Biochemist: The target is an inner membrane protein from Gammaproteobacteria: MKLKNYVGDLNGGSLLIAETRIIASVQLEKLSEEQWKQRIVKDNILQKKSAQTSLRFANVIRKRLKAMGDIYTQALLDVSDRAYVQLLLAGFIVQSPIIADFMREWLAEAKRTYKPAISAHAWGDFIQDRSRVFPVLADYSEATQKKMGSNVIKALVDAGYLNSSRQRQLQVVYLLPEVIATLRQINKQELIAVMECTQ

The starting nanobody, numbered sequentially rather than by an antibody scheme, is: QVQLVESGGGLVQAGGSLRLSCAASGSLYGVVVVGWYRQAPGKERELVAAIYRYSSRTYYADSVKGRFTISRDNAKNTVYLQMNSLKPEDTAVYYCAAGGSKRNLDYWGQGTQVTVSS

Structural biologist: Every structure and binding outcome here is computed, and none is measured.

Biochemist: What happens with V32L and Y54D in the binder?

Structural biologist: Val32 in CDR1 rests against the target's Arg21 and Ile22. Tyr54 in CDR2 lies on target Ile22 and Ile45, and its backbone hydrogen-bonds to Arg39. Predicted binding is far weaker, with no reliable pose. A charged aspartate probably suits those isoleucines poorly, though the larger leucine may contribute.

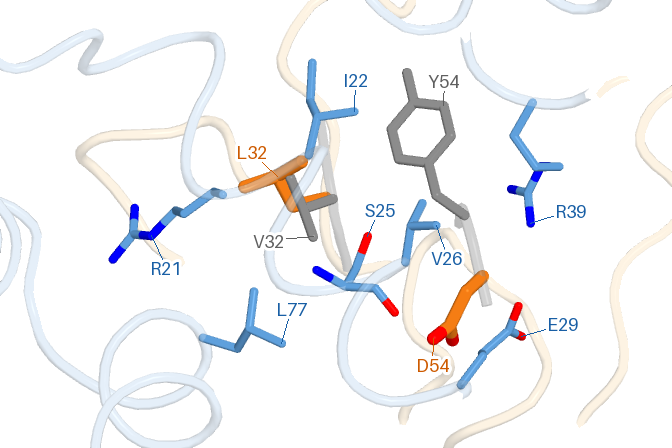
V32L and Y54D laid onto the reference pose near target Arg21, Ile22 and Arg39, with old side chains gray, new ones orange and target residues blue. These views use one predicted model apiece and draw its polar contacts as dashes; the text goes by what most predictions agree on, which may be fewer bonds.

Biochemist: What about K102M with N104I, in CDR3?

Structural biologist: Lys102 forms a salt bridge with target Asp78, and Asn104 hydrogen-bonds to target Asp81. The calculation disfavors this variant and cannot place it confidently. Hydrophobic replacements may leave those carboxylates without polar partners.

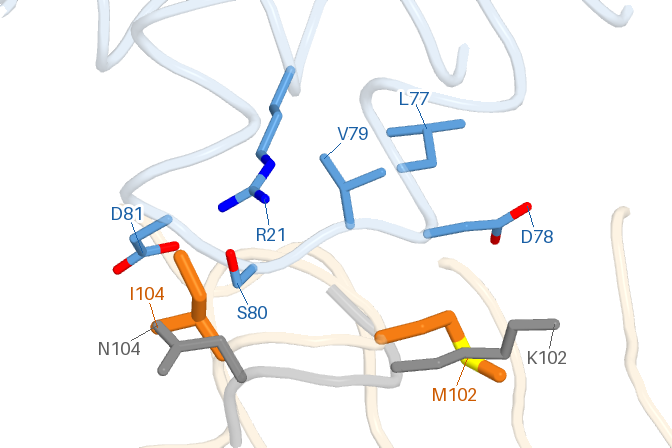
K102M and N104I laid onto the reference pose near target Asp78 and Asp81.

Biochemist: And Y52R alone?

Structural biologist: Tyr52 in CDR2 leans on target Leu77 and hydrogen-bonds to Asp78. Predicted affinity falls sharply, and the new contacts are uncertain. Arginine could in principle pair with the aspartate, but its flexible, charged chain may be a poor substitute for a ring against leucine.

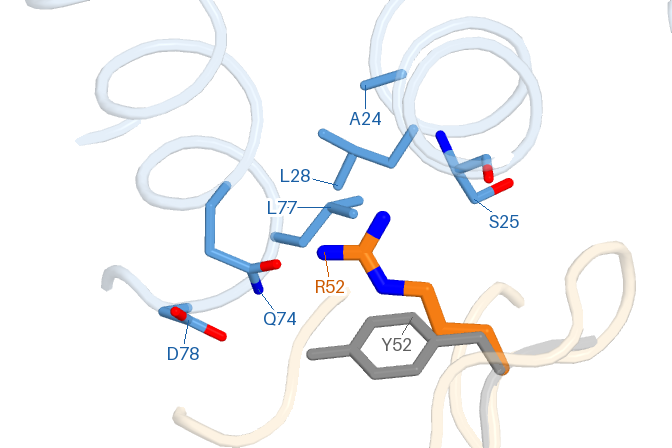
Y52R laid onto the reference pose near target Leu77 and Asp78.

Biochemist: How do S55H and R103Y fare?

Structural biologist: Ser55 in CDR2 touches target Glu29. Arg103 in CDR3 lies along target Asp78 and Val79 and pairs with Glu178. The variant is predicted to bind much worse, without a dependable pose. Tyrosine cannot keep that salt bridge, a plausible cost, although histidine's share is unknown.

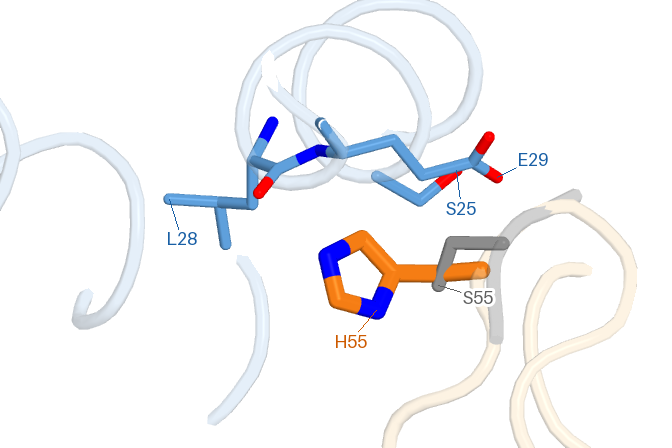
S55H beside target Ser25, Leu28 and Glu29.

Biochemist: What does G100K do?

Structural biologist: The backbone of Gly100 in CDR3 hydrogen-bonds to target Arg21. The substitution is predicted to destabilize the complex. Its geometry is unresolved, but lysine would bring bulk and positive charge near that arginine, and could restrict the loop's backbone.

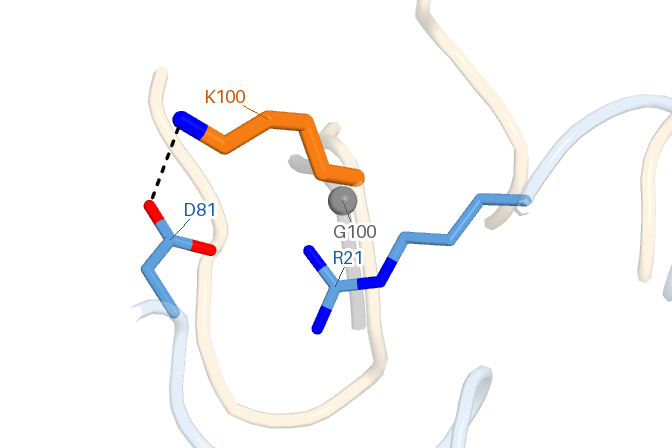
G100K with target Arg21 and Asp81.

Biochemist: Suppose Y52R comes with G100I?

Structural biologist: That replaces the tyrosine on target Leu77 and Asp78, and the glycine bonded to target Arg21. The calculation strongly disfavors the pair and finds no convincing pose. Y52R is already costly alone, so this says little about isoleucine.

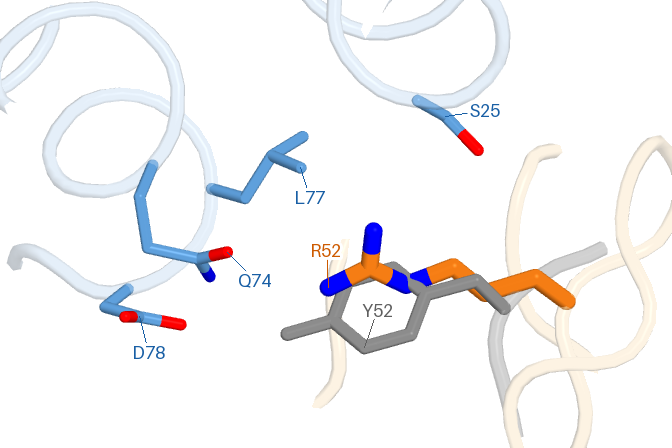
Y52R among target Gln74, Leu77 and Asp78.

Biochemist: And Y52R with K102F?

Structural biologist: Both original residues engage target Asp78, the tyrosine by a hydrogen bond and the lysine by a salt bridge. Predicted binding is again far weaker, with no trustworthy contacts. Y52R could account for that, and phenylalanine offers no rescue.

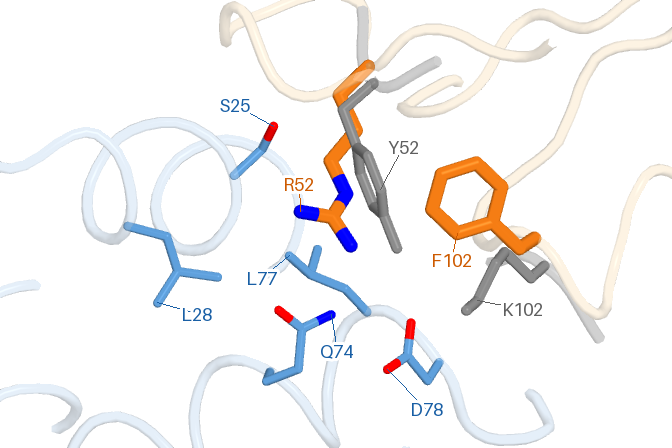
Y52R and K102F near target Leu77 and Asp78.

Biochemist: What about Y29I and S101N?

Structural biologist: Tyr29 in CDR1 nestles among target Ala18, Ile22, Leu46 and Gln47, hydrogen-bonding to the Leu46 backbone. Ser101 in CDR3 sits against target Leu77 and Asp78 and bonds to the Val79 backbone. Predicted affinity falls, and the pose is uncertain. Isoleucine may cover less surface than the ring, or asparagine may crowd the serine's site.

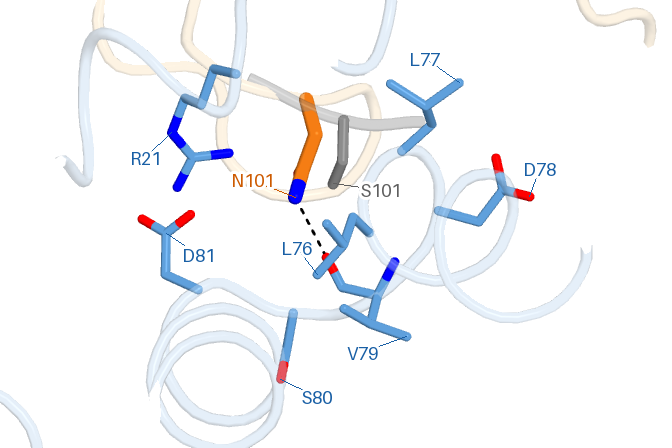
S101N beside target Leu77, Asp78 and Val79.

Biochemist: How about N104A?

Structural biologist: The binder's Asn104 rests against target Asp81 and hydrogen-bonds to it. This variant is predicted to bind better and becomes the reference. Alanine only grazes target Arg21, Val79 and Asp81, so the contacts do not explain the gain. Perhaps asparagine's bond does not repay the cost of fitting and desolvating its side chain.

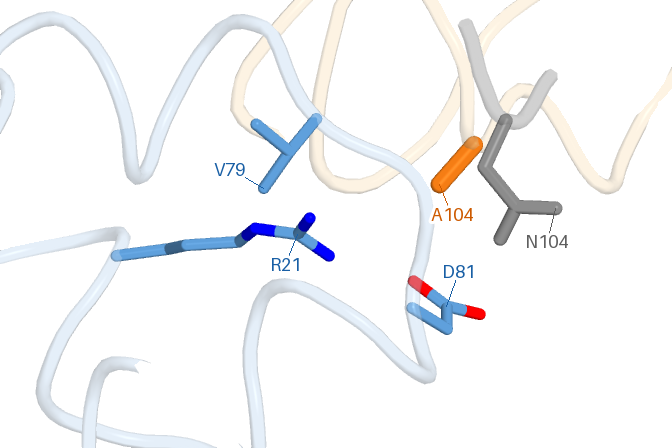
N104A with target Arg21, Val79 and Asp81.

Biochemist: From there, what do S101K and A104Y do?

Structural biologist: Ser101 now hydrogen-bonds to target Arg21 as well as the Val79 backbone, while the binder's Ala104 makes only glancing contact. The pair is predicted to destabilize the complex greatly, leaving no clear pose. Both side chains grow, so crowding is plausible, and lysine may also repel Arg21.

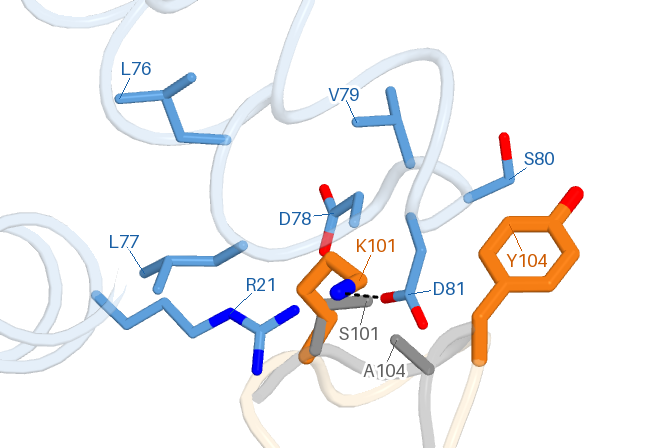
S101K and A104Y near target Arg21, Val79 and Asp81.

Biochemist: And Y54M with S55Y?

Structural biologist: Tyr54 covers target Ile22 and Ile45, and its neighbor Ser55 meets target Glu29. Predicted affinity falls steeply. Without a reliable pose, I can only suggest that methionine replaces the ring poorly, or that tyrosine is too bulky at position 55.

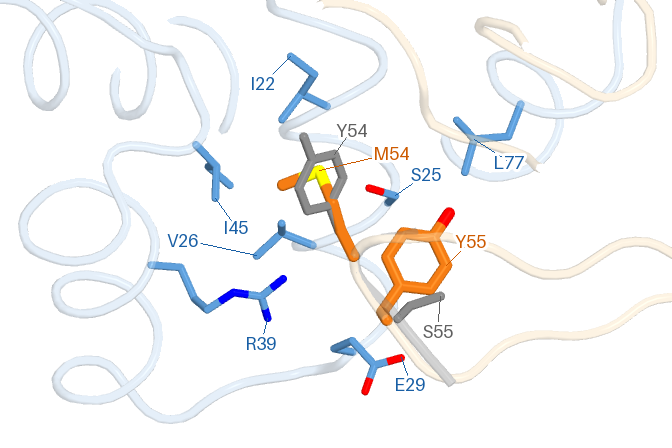
Y54M and S55Y laid onto the reference pose near target Ile22, Glu29 and Ile45.

Biochemist: What happens with R57P and A104L?

Structural biologist: Arg57 in CDR2 lies against target Leu28 and hydrogen-bonds to Gln74, while Ala104 in CDR3 skims the surface around target Asp81. The variant is predicted to bind far worse, and its placement is doubtful. Proline removes arginine's bonding group and may distort the backbone, though leucine could also fit badly.

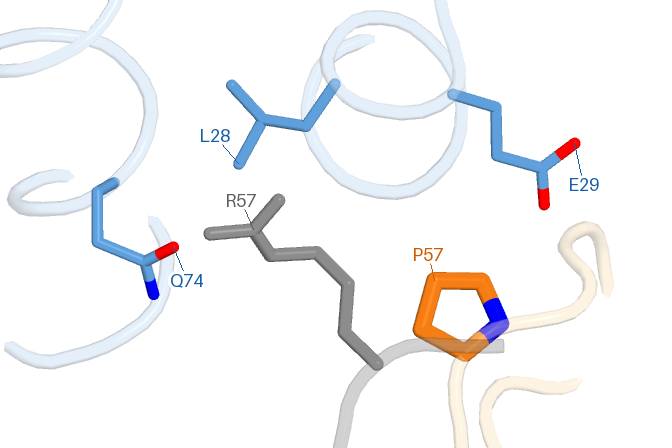
R57P with target Leu28, Glu29 and Gln74.

Biochemist: How do Y29T and S55R compare?

Structural biologist: Tyr29 occupies the patch around target Ile22 and Leu46, and Ser55 abuts target Glu29. The calculation heavily disfavors the combination and leaves its contacts unclear. Threonine is probably too short for that patch, and any attraction between arginine and Glu29 fails to compensate.

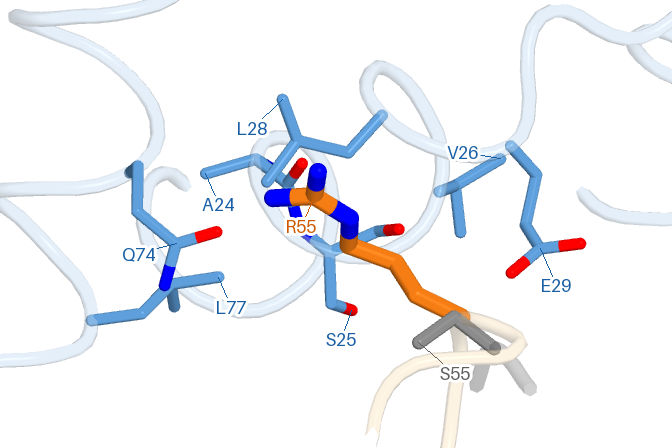
S55R laid onto the reference pose near target Ser25, Leu28 and Glu29.

Biochemist: And Y29F with S55L, at the same positions?

Structural biologist: Tyr29 supplies ring packing and a hydrogen bond to the target's Leu46 backbone, while Ser55 touches only target Glu29. Predicted binding is stronger, and both substitutions join N104A in the reference. Phenylalanine keeps the packing without the bond, and leucine reaches target Ser25, Leu28 and Glu29. Broader coverage of that helix may help, but neither substitution is isolated. Meanwhile, binder Arg57 leaves target Leu28, and binder Lys102 loses its salt bridge to Asp78.

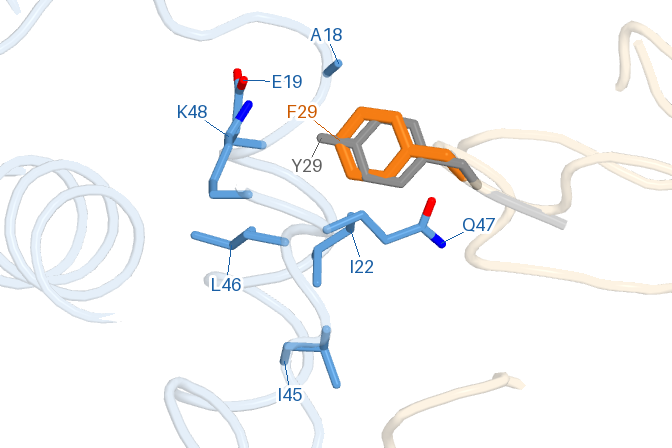
Y29F among target Ala18, Ile22, Leu46 and Gln47.

Biochemist: What about S56R and S101V?

Structural biologist: Ser56 in CDR2 hydrogen-bonds to target Glu29 through backbone and side chain, and Ser101 bonds to the target's Val79 backbone. This variant is predicted to bind much worse, with no settled pose. Both sites may need a small hydroxyl-bearing residue, though either substitution could dominate.

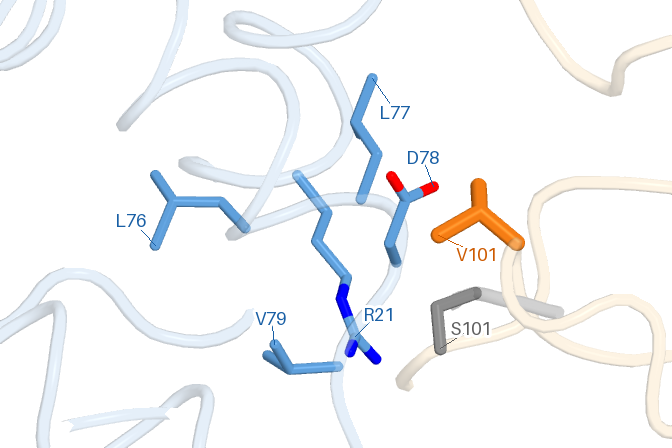
S101V near target Leu77, Asp78 and Val79.

Biochemist: What does Y54F do by itself?

Structural biologist: In this reference, Tyr54 rests on target Ile22 and Ile45. Predicted affinity falls sharply. Phenylalanine touches the same isoleucines, and the binder even gains contacts elsewhere, including a hydrogen bond from its Tyr52 to target Asp78. The hydroxyl appears to matter, but the contacts do not show why.

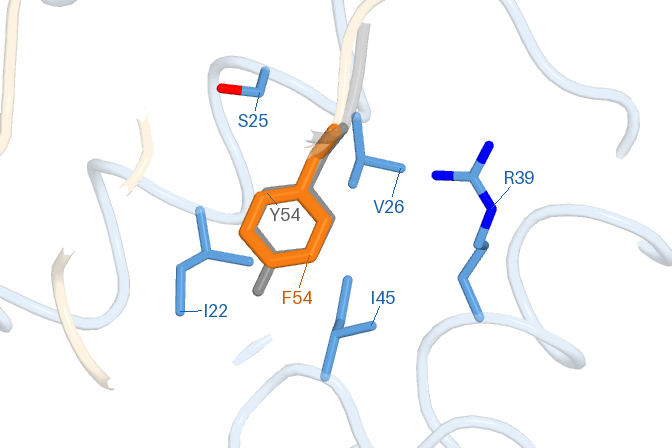
Y54F with target Ile22, Arg39 and Ile45.

Biochemist: And F29T with A104Y?

Structural biologist: Phe29 spans target Ala18, Ile22, Leu46 and Gln47, while Ala104 brushes target Arg21 and Val79 through Asp81. The pair is disfavored by the calculation. Threonine retains only Ala18, and tyrosine settles against target Asp78, Val79 and Ser80. Binder Tyr52 also leaves target Leu77, and binder Arg103 loses its bridge to Glu178. These losses seem to outweigh the new packing.

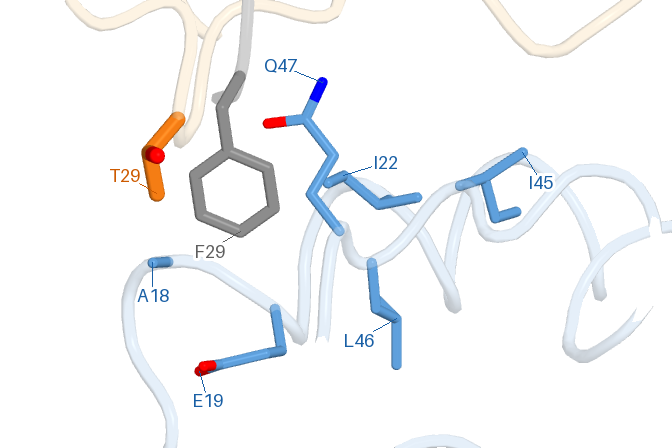
F29T beside target Ala18, Ile22 and Leu46.

Biochemist: How do R103K and D106N fare?

Structural biologist: Arg103 touches target Asp78 and pairs with Glu178. Asp106, also in CDR3, sits near the like charge of target Asp81. The substitutions are predicted to stabilize the complex, and both are kept. Lysine preserves the salt bridge and lies against target Val79, while asparagine hydrogen-bonds to Asp81. Turning repulsion into a bond is a likely benefit, although lysine may contribute. Elsewhere, binder Val32 loses contact with target Ile22, as does binder Tyr52 with Leu77.

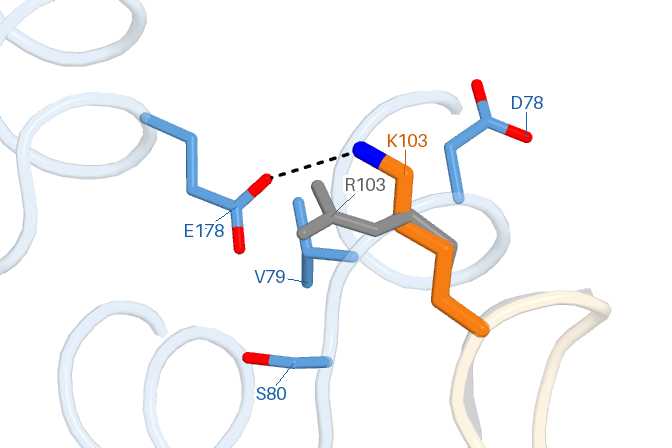
R103K with target Asp78, Val79 and Glu178.

Biochemist: Which design comes out best overall?

Structural biologist: The one carrying Y29F, S55L, R103K, N104A and D106N: QVQLVESGGGLVQAGGSLRLSCAASGSLFGVVVVGWYRQAPGKERELVAAIYRYLSRTYYADSVKGRFTISRDNAKNTVYLQMNSLKPEDTAVYYCAAGGSKKALNYWGQGTQVTVSS

Its predicted binding is far stronger than the starting nanobody's, with moderate confidence in the modelled interface.

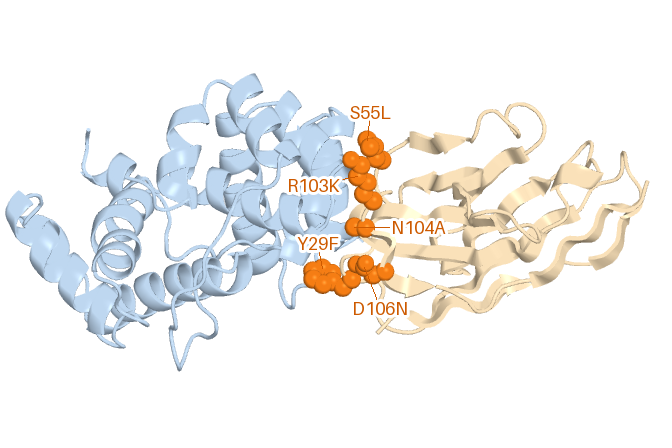
The final complex, with the target pale blue, the binder pale orange and side chains that differ from the start as orange spheres.

Biochemist: So what does this target want from a binder?

Structural biologist: The predictions favor aromatic rings around target Ile22: phenylalanine serves at binder position 29, while position 54 prefers tyrosine. Leucine at 55 covers the helix near target Leu28. The binder's Ser56, Gly100 and Ser101 provide compact hydrogen bonding to target Glu29, Arg21 and the Val79 backbone, respectively, and its Arg57 reaches target Gln74. On the acidic side, the favored combination is a positive residue at 103 for target Glu178, a small alanine at 104, and a neutral amide at 106 for target Asp81.

The calculations argue against arginine at 52, even though Tyr52 ends up without clear contacts, against lysine at 100, and against removing the hydroxyl at 54. More tentatively, since those substitutions come in pairs, they discourage losing the ring at 29, enlarging Ser101, or leaving a negative charge facing target Asp81.